Substitutions in a nanobody against a Bacillales Aha1-like protein

The target is a Bacillales protein containing an Activator of Hsp90 ATPase homologue 1/2-like C-terminal domain, and the sequence used may be just one domain of it. The site is mostly helical, with neighbouring strand and loop residues.

Target sequence: MPITPEQAWAFLTSSEGAKLWLGHVANLTFSEGETFTSSDGISGQFRVVKPFRQFRLKWSMKDWEKPSTLQIRLLSDKPDQTTISFHQENLDHENTREQMKLHWEEVLNEIKQKFSMMERG

Starting nanobody (VHH): AVQLQASGGGFVQPGGSLRLSCAASGFIFIVFHMGWFRQAPGKEREFVSYIRRGGGSTYYEDSVKGRFTISRDNSKNTVYLQMNSLRAEDTATYYCAAILRPKDHRKPTEADYWGQGTQVTVSS

Predicted complex (target, then binder):
């Protein structure tokens, strides 16, 4: 994506951006150890928060037997280019893994669409 | 097994209102965008309304804009269509649909899962 890691981080932690991966959650600080529950039935706990670089968190739906682990990495080879990577582990069912994979792909497409529409200038 | 159970249809006079509900099971509801489509006898199925999985963005066919409101309750795995100011041309079978990856997120034409439908009849 033609954005800096700082721009990607700012969007992911904004109200608009956070809805895409956490659902509707009020008053998030994105601090290590912080727990959350969204009105959409998503719950979790931040484990690693490295600004402009990485999130790692427990991420679960209401009816799941145990939480998954979600990791978001911001990878930048150039100052104005960033790759956003979503990786999710600890999903016990193949159908769940497939749906979550497609979900994160769609989240990435929505982020790309947002920054494509906001082109500087 | 995936189920999309639509309900709330019926007979109503022109100018009346109905509220359709669609209860979903068998898939991760918050992952899917949800839509309503309708089909009158002898016509092709047409797009009515669409709500993105986050619940914030909604889209409407021009003929229903301002009269119909789509909403979703992710805690109940349910999507709704509030239909106001109903007209004879709104008579159709209404189908809810679940869409994982829309090719056109403003006006999807295909869906991954379809409900059985509920009949709406607007007649004096």
């Amino acid at each position: 994506m033609p954005i800096t890691p700082e721009q990607a981080w700012a969007f992911l932690t904004s109200s608009e951006g956070a809805k895409l991966w956490l659902g509707h959650v009020a008053n998030l600080t994105f601090s290590e150890g912080e727990t959350f529950t969204s009105s959409d039935g998503i719950s979790g706990q931040f484990r690693v928060v490295k600004p402009f670089r990485q999130f790692r968190l427990k991420w679960s739906m209401k009816d799941w037997e145990k939480p998954s682990t979600l990791q978001i990495r911001l990878l930048s080879d150039k100052p104005d280019q960033t790759t956003i990577s979503f990786h999710q582990e600890n999903l016990d069912h193949e159908n769940t893994r497939e749906q979550m994979k497609l979900h994160w792909e769609e989240v990435l497409n929505e982020i790309k669409q947002k920054f494509s529409m906001m082109e500087r200038g | 097994a995936v189920q999309l159970q639509a309900s709330g249809g019926g007979f109503v006079q022109p100018g009346g209102s109905l509220r359709l509900s669609c209860a979903a099971s068998g898939f991760i509801f918050i992952v899917f965008h949800m839509g309503w489509f309708r089909q009158a006898p002898g016509k092709e199925r047409e797009f009515v309304s669409y709500i993105r999985r986050g619940g914030g963005s909604t889209y409407y066919e021009d003929s229903v804009k301002g009269r119909f409101t789509i909403s979703r309750d992710n805690s109940k795995n349910t999507v709704y269509l509030q239909m106001n100011s109903l007209r004879a041309e709104d008579t159709a079978t209404y189908y809810c649909a679940a869409i994982l990856r829309p090719k056109d997120h403003r006006k999807p034409t295909e869906a991954d899962y379809w409900g059985q439908g509920t009949q709406v009849t607007v007649s004096s």

Numbering runs sequentially along each chain and follows no antibody scheme. At the start, the binder's CDR1 lies against target I42, M61, Q99 and H103, while arginines in CDR2 and CDR3 pair with target E110 and E105. All structures and effects here are computed, by comparing predicted interfaces, and none is measured. Each variant is built on the best design so far, called the reference, and every substitution is in the binder.

1. What does V31→I in CDR1 do? It is predicted to improve binding greatly. Valine touches only target H103, whereas isoleucine, one carbon larger, also reaches Q99 and probably fills the space along the helix better. Elsewhere, binder H33 gains a hydrogen bond to target E106 and CDR3 packs more extensively, although framework N74 lets go of target D40. This variant becomes the reference.

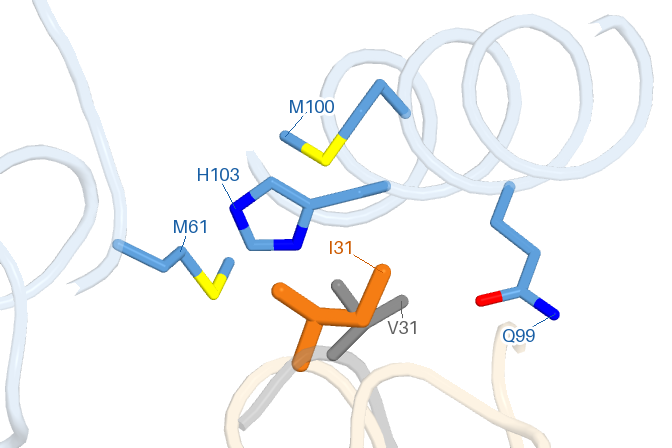
V31→I beside target M61, Q99, M100 and H103, with the old side chain gray, the new one orange and the target residues blue. Here and below, any dashes link polar atoms that lie close in one sampled model; only those that persist from model to model count as bonds in the text.

2. How does R101→S in CDR3 fare? Predicted affinity falls sharply. Arginine lies along target L102 and E106 and forms a salt bridge with E105, while serine only grazes L102. It seems too short to cover this stretch of helix.

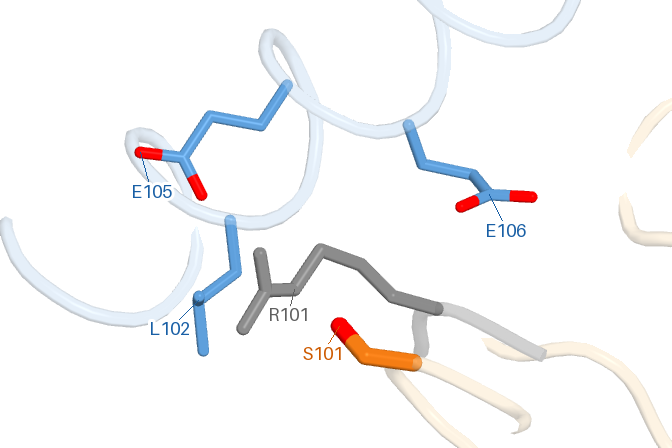
R101→S with target L102, E105 and E106.

3. What about R52→N/L100→Y, in CDR2 and CDR3? The variant is predicted to bind much more weakly. In the reference, R52 forms salt bridges with target E106 and E110, and L100 rests on target L102 and H103. Lost charge or an oversized ring could be responsible, but the variant cannot be placed reliably, so its contacts are unknown.

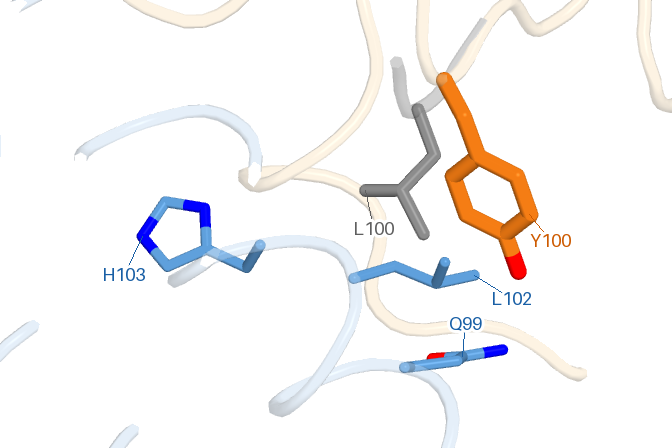
L100→Y with target Q99, L102 and H103.

4. Does P102→A in CDR3 matter? It is predicted to impair binding severely. Both residues merely brush target E106, so local contacts do not explain the result. Further away, binder H33 loses its hydrogen bond to target E106 and binder R53 loses its hold on target L20, which suggests a shift in how the loops sit.

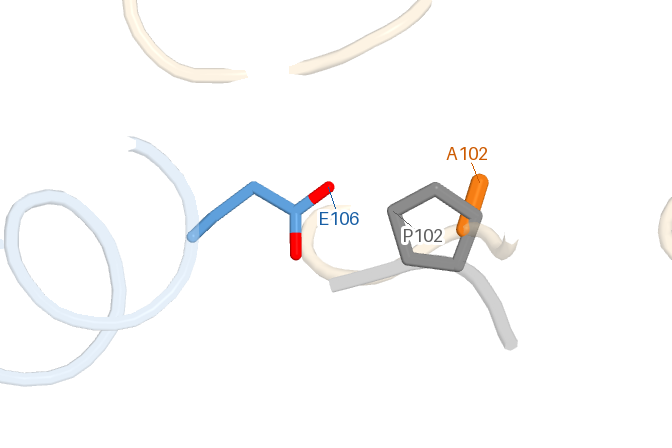
P102→A next to target E106.

5. What follows from I28→L/R101→E, in CDR1 and CDR3? Predicted affinity drops steeply, and no dependable complex emerges. Binder I28 normally touches target M61 and M100 and makes a backbone hydrogen bond with Q99, a fit that leucine's different branching might disturb. Glutamate at 101 replaces the salt bridge to target E105 with a likely repulsion, though neither effect is isolated.

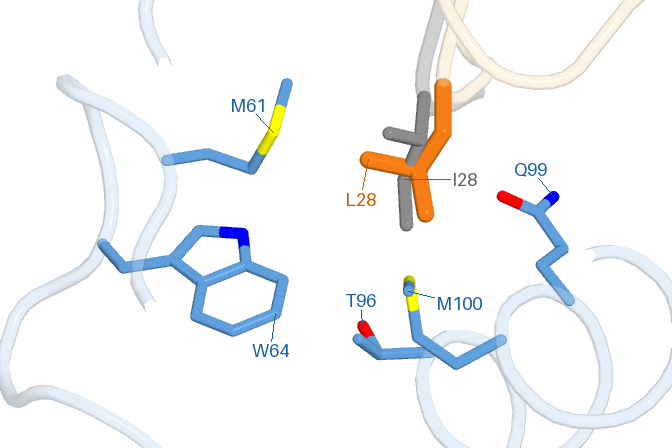
I28→L among target M61, W64, T96, Q99 and M100.

6. How do two histidines, I31→H/P102→H, compare with the reference? The pair is predicted to bind far worse. The variant's position on the target is uncertain. A polar ring may fit poorly where binder I31 meets target Q99 and H103, but the substitution at 102, near target E106, could also contribute.

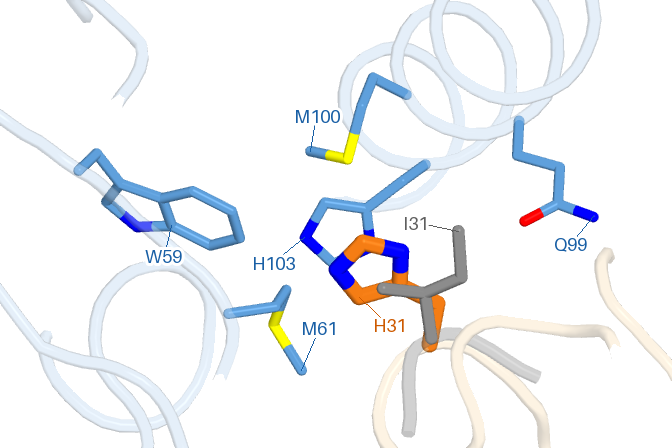
I31→H among target W59, M61, Q99, M100 and H103.

7. What happens with F32→D/R52→N/L100→K/R101→Q, spanning all three CDRs? The set is predicted to impair binding heavily and yields no trustworthy pose. Charges replace the hydrophobic side chains lying on target Q99, L102 and H103, and neutral amides replace the arginines paired with target E105, E106 and E110. The cost cannot be assigned to any one substitution.

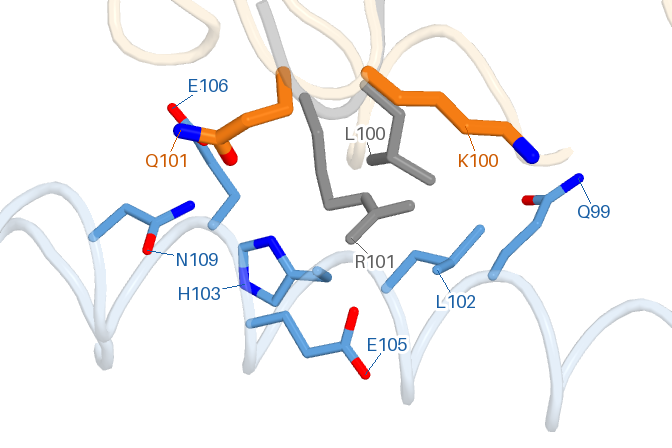
L100→K/R101→Q overlaid on the reference pose, with target Q99, L102, H103, E105 and E106.

8. What is the effect of F32→H/L100→I, in CDR1 and CDR3? The variant is predicted to bind more tightly. Isoleucine keeps leucine's contacts with target L102 and H103 and adds Q99, while histidine gives up most of phenylalanine's contact with Q99. Binder R101 also slips off target L102. Isoleucine's branching may suit this surface, although the two substitutions are not tested separately. Both pass into the new reference.

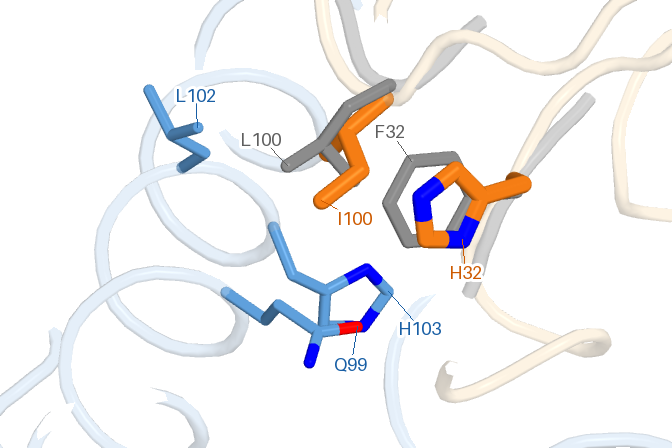
F32→H/L100→I with target Q99, L102 and H103.

9. Where does R52→N/G56→D/R101→L/P102→R, in CDR2 and CDR3, lead? Predicted affinity rises. Binder N52 loses the salt bridges to target E106 and E110, but the new R102 takes up both and adds a backbone hydrogen bond with E106. Leucine at 101 gives up the salt bridge to target E105 yet lies against L102, E105 and E106. Binder H105 gains contact with target E110, and position 56 has no stable partner before or after. Moving the positive charge to CDR3 plausibly helps, and all four substitutions enter the reference together.

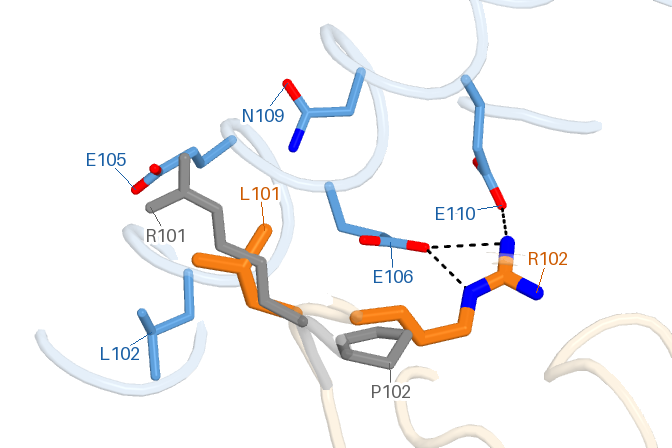
R101→L/P102→R with target L102, E105, E106, N109 and E110.

10. What does R53→S in CDR2 do alone? It is predicted to impair binding. Arginine hydrogen-bonds to the backbone of target L20, leans on H103 and pairs with E110, whereas serine makes no lasting contact. A new salt bridge between binder D56 and target K19 apparently does not make up for the lost reach and charge.

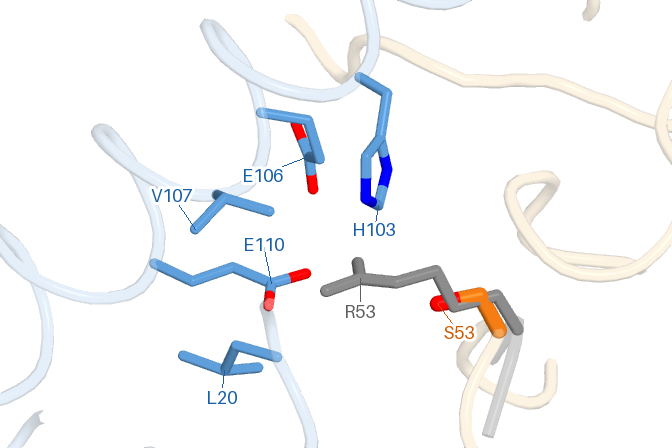
R53→S with target L20, H103, E106, V107 and E110.

11. How does F27→Y/I30→T/I100→P/L101→I, in CDR1 and CDR3, turn out? This variant is predicted to bind far more weakly, with no reliable placement. Binder F27 hardly meets the target, but I30 sits on target D40, I42 and M61, and I100 and L101 cover the helix. Threonine offers less hydrophobic surface and proline may distort CDR3, though both explanations are conjecture.

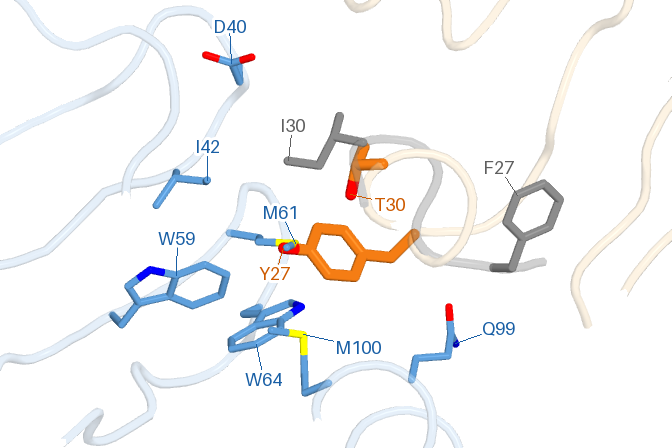
F27→Y/I30→T overlaid on the reference pose, with target D40, I42, M61 and Q99.

12. And F27→N/I30→V/R53→G/I100→E? Predicted affinity falls a long way, and the new contacts cannot be read with confidence. Valine shortens the side chain facing target I42 and M61, and glycine removes the one linking target L20 and E110. Glutamate puts a negative charge where isoleucine meets target L102, on an already acidic helix. Any of these could contribute.

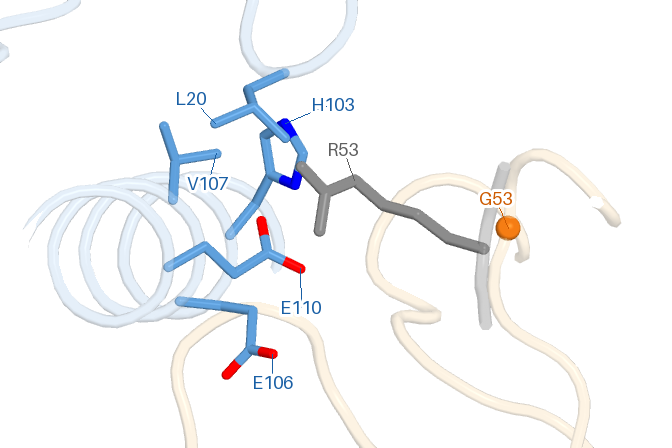
R53→G overlaid on the reference pose, with target L20, H103, E106 and E110.

13. What comes of I28→Y/H33→L/R53→Q/G54→L, in CDR1 and CDR2? The variant is predicted to bind much worse. Tyrosine still touches target M61 and Q99 and trades the backbone hydrogen bond with Q99 for bonds to W64 and T96. Binder L54 reaches target K19, G23 and H24, where glycine only skims H24. However, L33 cannot keep histidine's hydrogen bond to target E106, and Q53 loses arginine's bonds to target L20 and E110. These polar losses seem to outweigh the added surface.

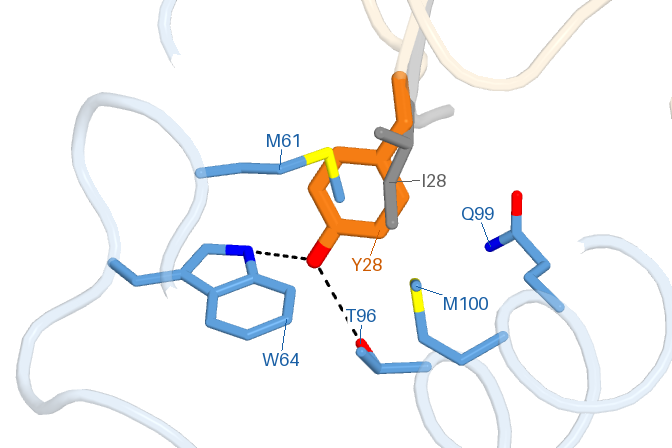
I28→Y among target M61, W64, T96, Q99 and M100.

14. How does the binder respond to I31→M/R53→Y/L101→I/R102→G? The combination is predicted to impair binding greatly, leaving the pose unresolved. It removes both arginines that pair with target E110 and reshapes the side chains lying on target Q99, L102 and H103. Leaving the acidic patch without partners is one plausible cause.

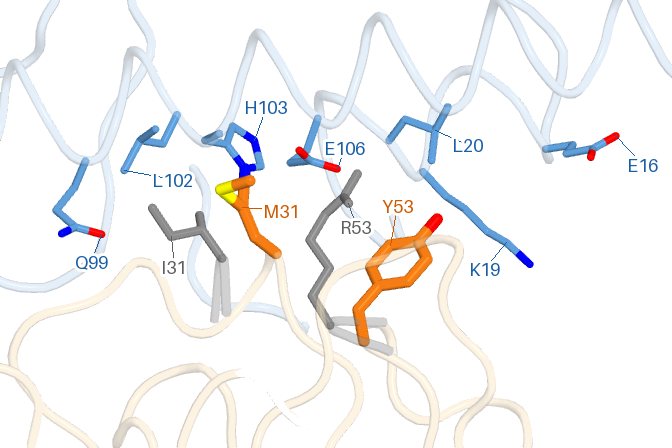
I31→M/R53→Y with target K19, L20, Q99, H103 and E106.

15. What does H32→Y/T109→S, in CDR1 and CDR3, change? Predicted affinity stays about level. Either ring at 32 only brushes target Q99, and neither residue at 109 has a steady partner. Binder R53 gains packing on target L20, while binder I100 leaves target Q99 and binder R102 loses its salt bridges, so the contacts do not fully explain the even result. The reference is kept.

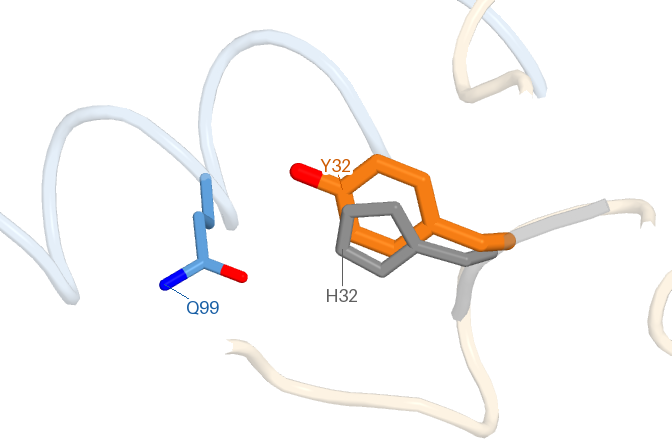
H32→Y next to target Q99.

16. What about F27→Y/I30→L/R53→Y/L101→S? It is predicted to bind much more weakly, and no convincing arrangement is found. Tyrosine at 53 cannot form arginine's salt bridge with target E110, and serine offers little to cover target L102. Both echo earlier single substitutions at those positions, although the CDR1 changes near target M61 and Q99 may share the blame.

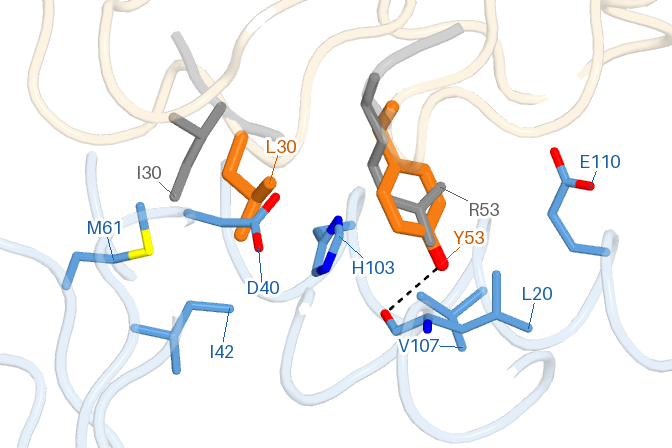
I30→L/R53→Y with target L20, D40, I42, M61, H103 and E110.

17. How does G54→H/L101→R/R102→E/H105→Y, in CDR2 and CDR3, fare? Predicted affinity falls. Binder H54 settles against target K19 and H24, binder D56 pairs with K19, and R101 restores the salt bridge to target E105. Against that, E102 keeps only the backbone hydrogen bond with target E106, and Y105 loses histidine's contacts with target N109, E110 and Q113. The gains seem too small to offset a looser hold on this end of the helix.

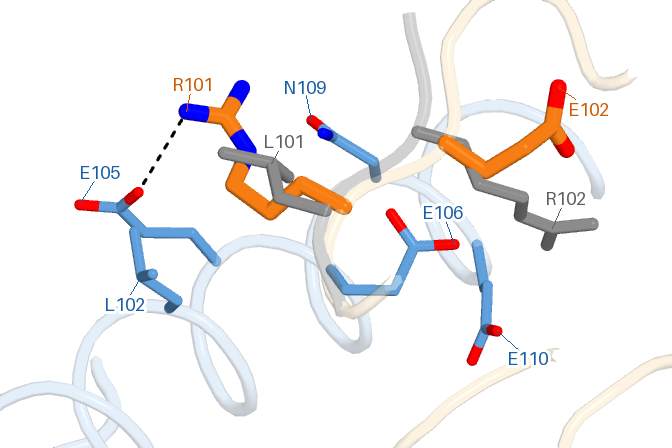
L101→R/R102→E with target L102, E105, E106, N109 and E110.

18. What results from F27→W/I31→M/R53→S/I100→T? The variant is predicted to bind far worse, and its placement is too uncertain to show contacts. R53→S is already unfavorable alone. Replacing both isoleucines that lie on target Q99 and H103 may deepen the loss, as might the bulky tryptophan.

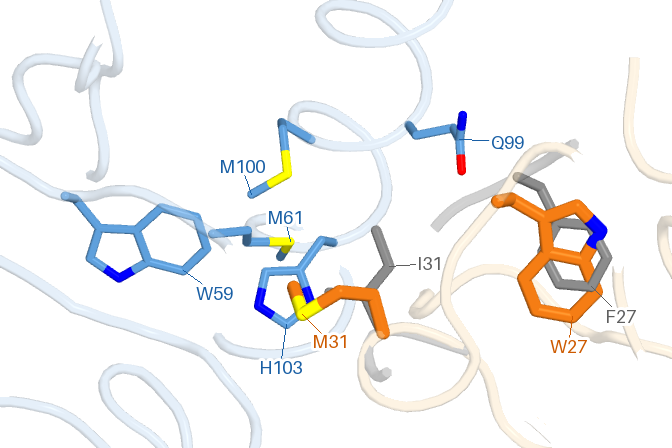
F27→W/I31→M overlaid on the reference pose, with target W59, M61, Q99, M100 and H103.

The best design overall is variant 9, which carries V31→I/F32→H/R52→N/G56→D/L100→I/R101→L/P102→R. It is predicted to bind much more tightly than the starting nanobody, and its interface is modelled with confidence.

Final sequence: AVQLQASGGGFVQPGGSLRLSCAASGFIFIIHHMGWFRQAPGKEREFVSYINRGGDSTYYEDSVKGRFTISRDNSKNTVYLQMNSLRAEDTATYYCAAIILRKDHRKPTEADYWGQGTQVTVSS

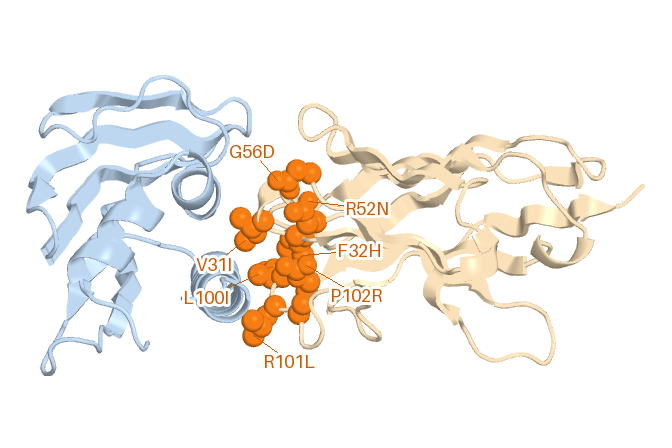
The whole final complex, with the target pale blue, the binder pale orange and the side chains that differ from the start as orange spheres.

What does this target want from a binder? The predictions favor medium-sized aliphatic side chains over the helix and the strands beside it. Binder I28 and I30 lie around target M61, binder I31 and I100 cover target Q99 and H103, and binder L101 rests on target L102. Isoleucine at 31 is the one gain traced to a single substitution. Position 101 appears to need enough length to pack, which leucine and arginine both provide.

Around target E106 and E110, the predictions favor positive charge and hydrogen bonding. Binder R53 ties E110 to the backbone of target L20, a second arginine reaches both glutamates (from 102 in the best design), and binder H33 and H105 bond to target E106 and Q113 respectively. Position 32 appears to accept different rings. The predictions argue against replacing R53, against serine at 101 and against alanine at 102. Less certainly, because the evidence comes from combined substitutions, they also disfavor acidic residues at binder positions 100 to 102 and extra contacts at the rim bought at the expense of the central polar bonds.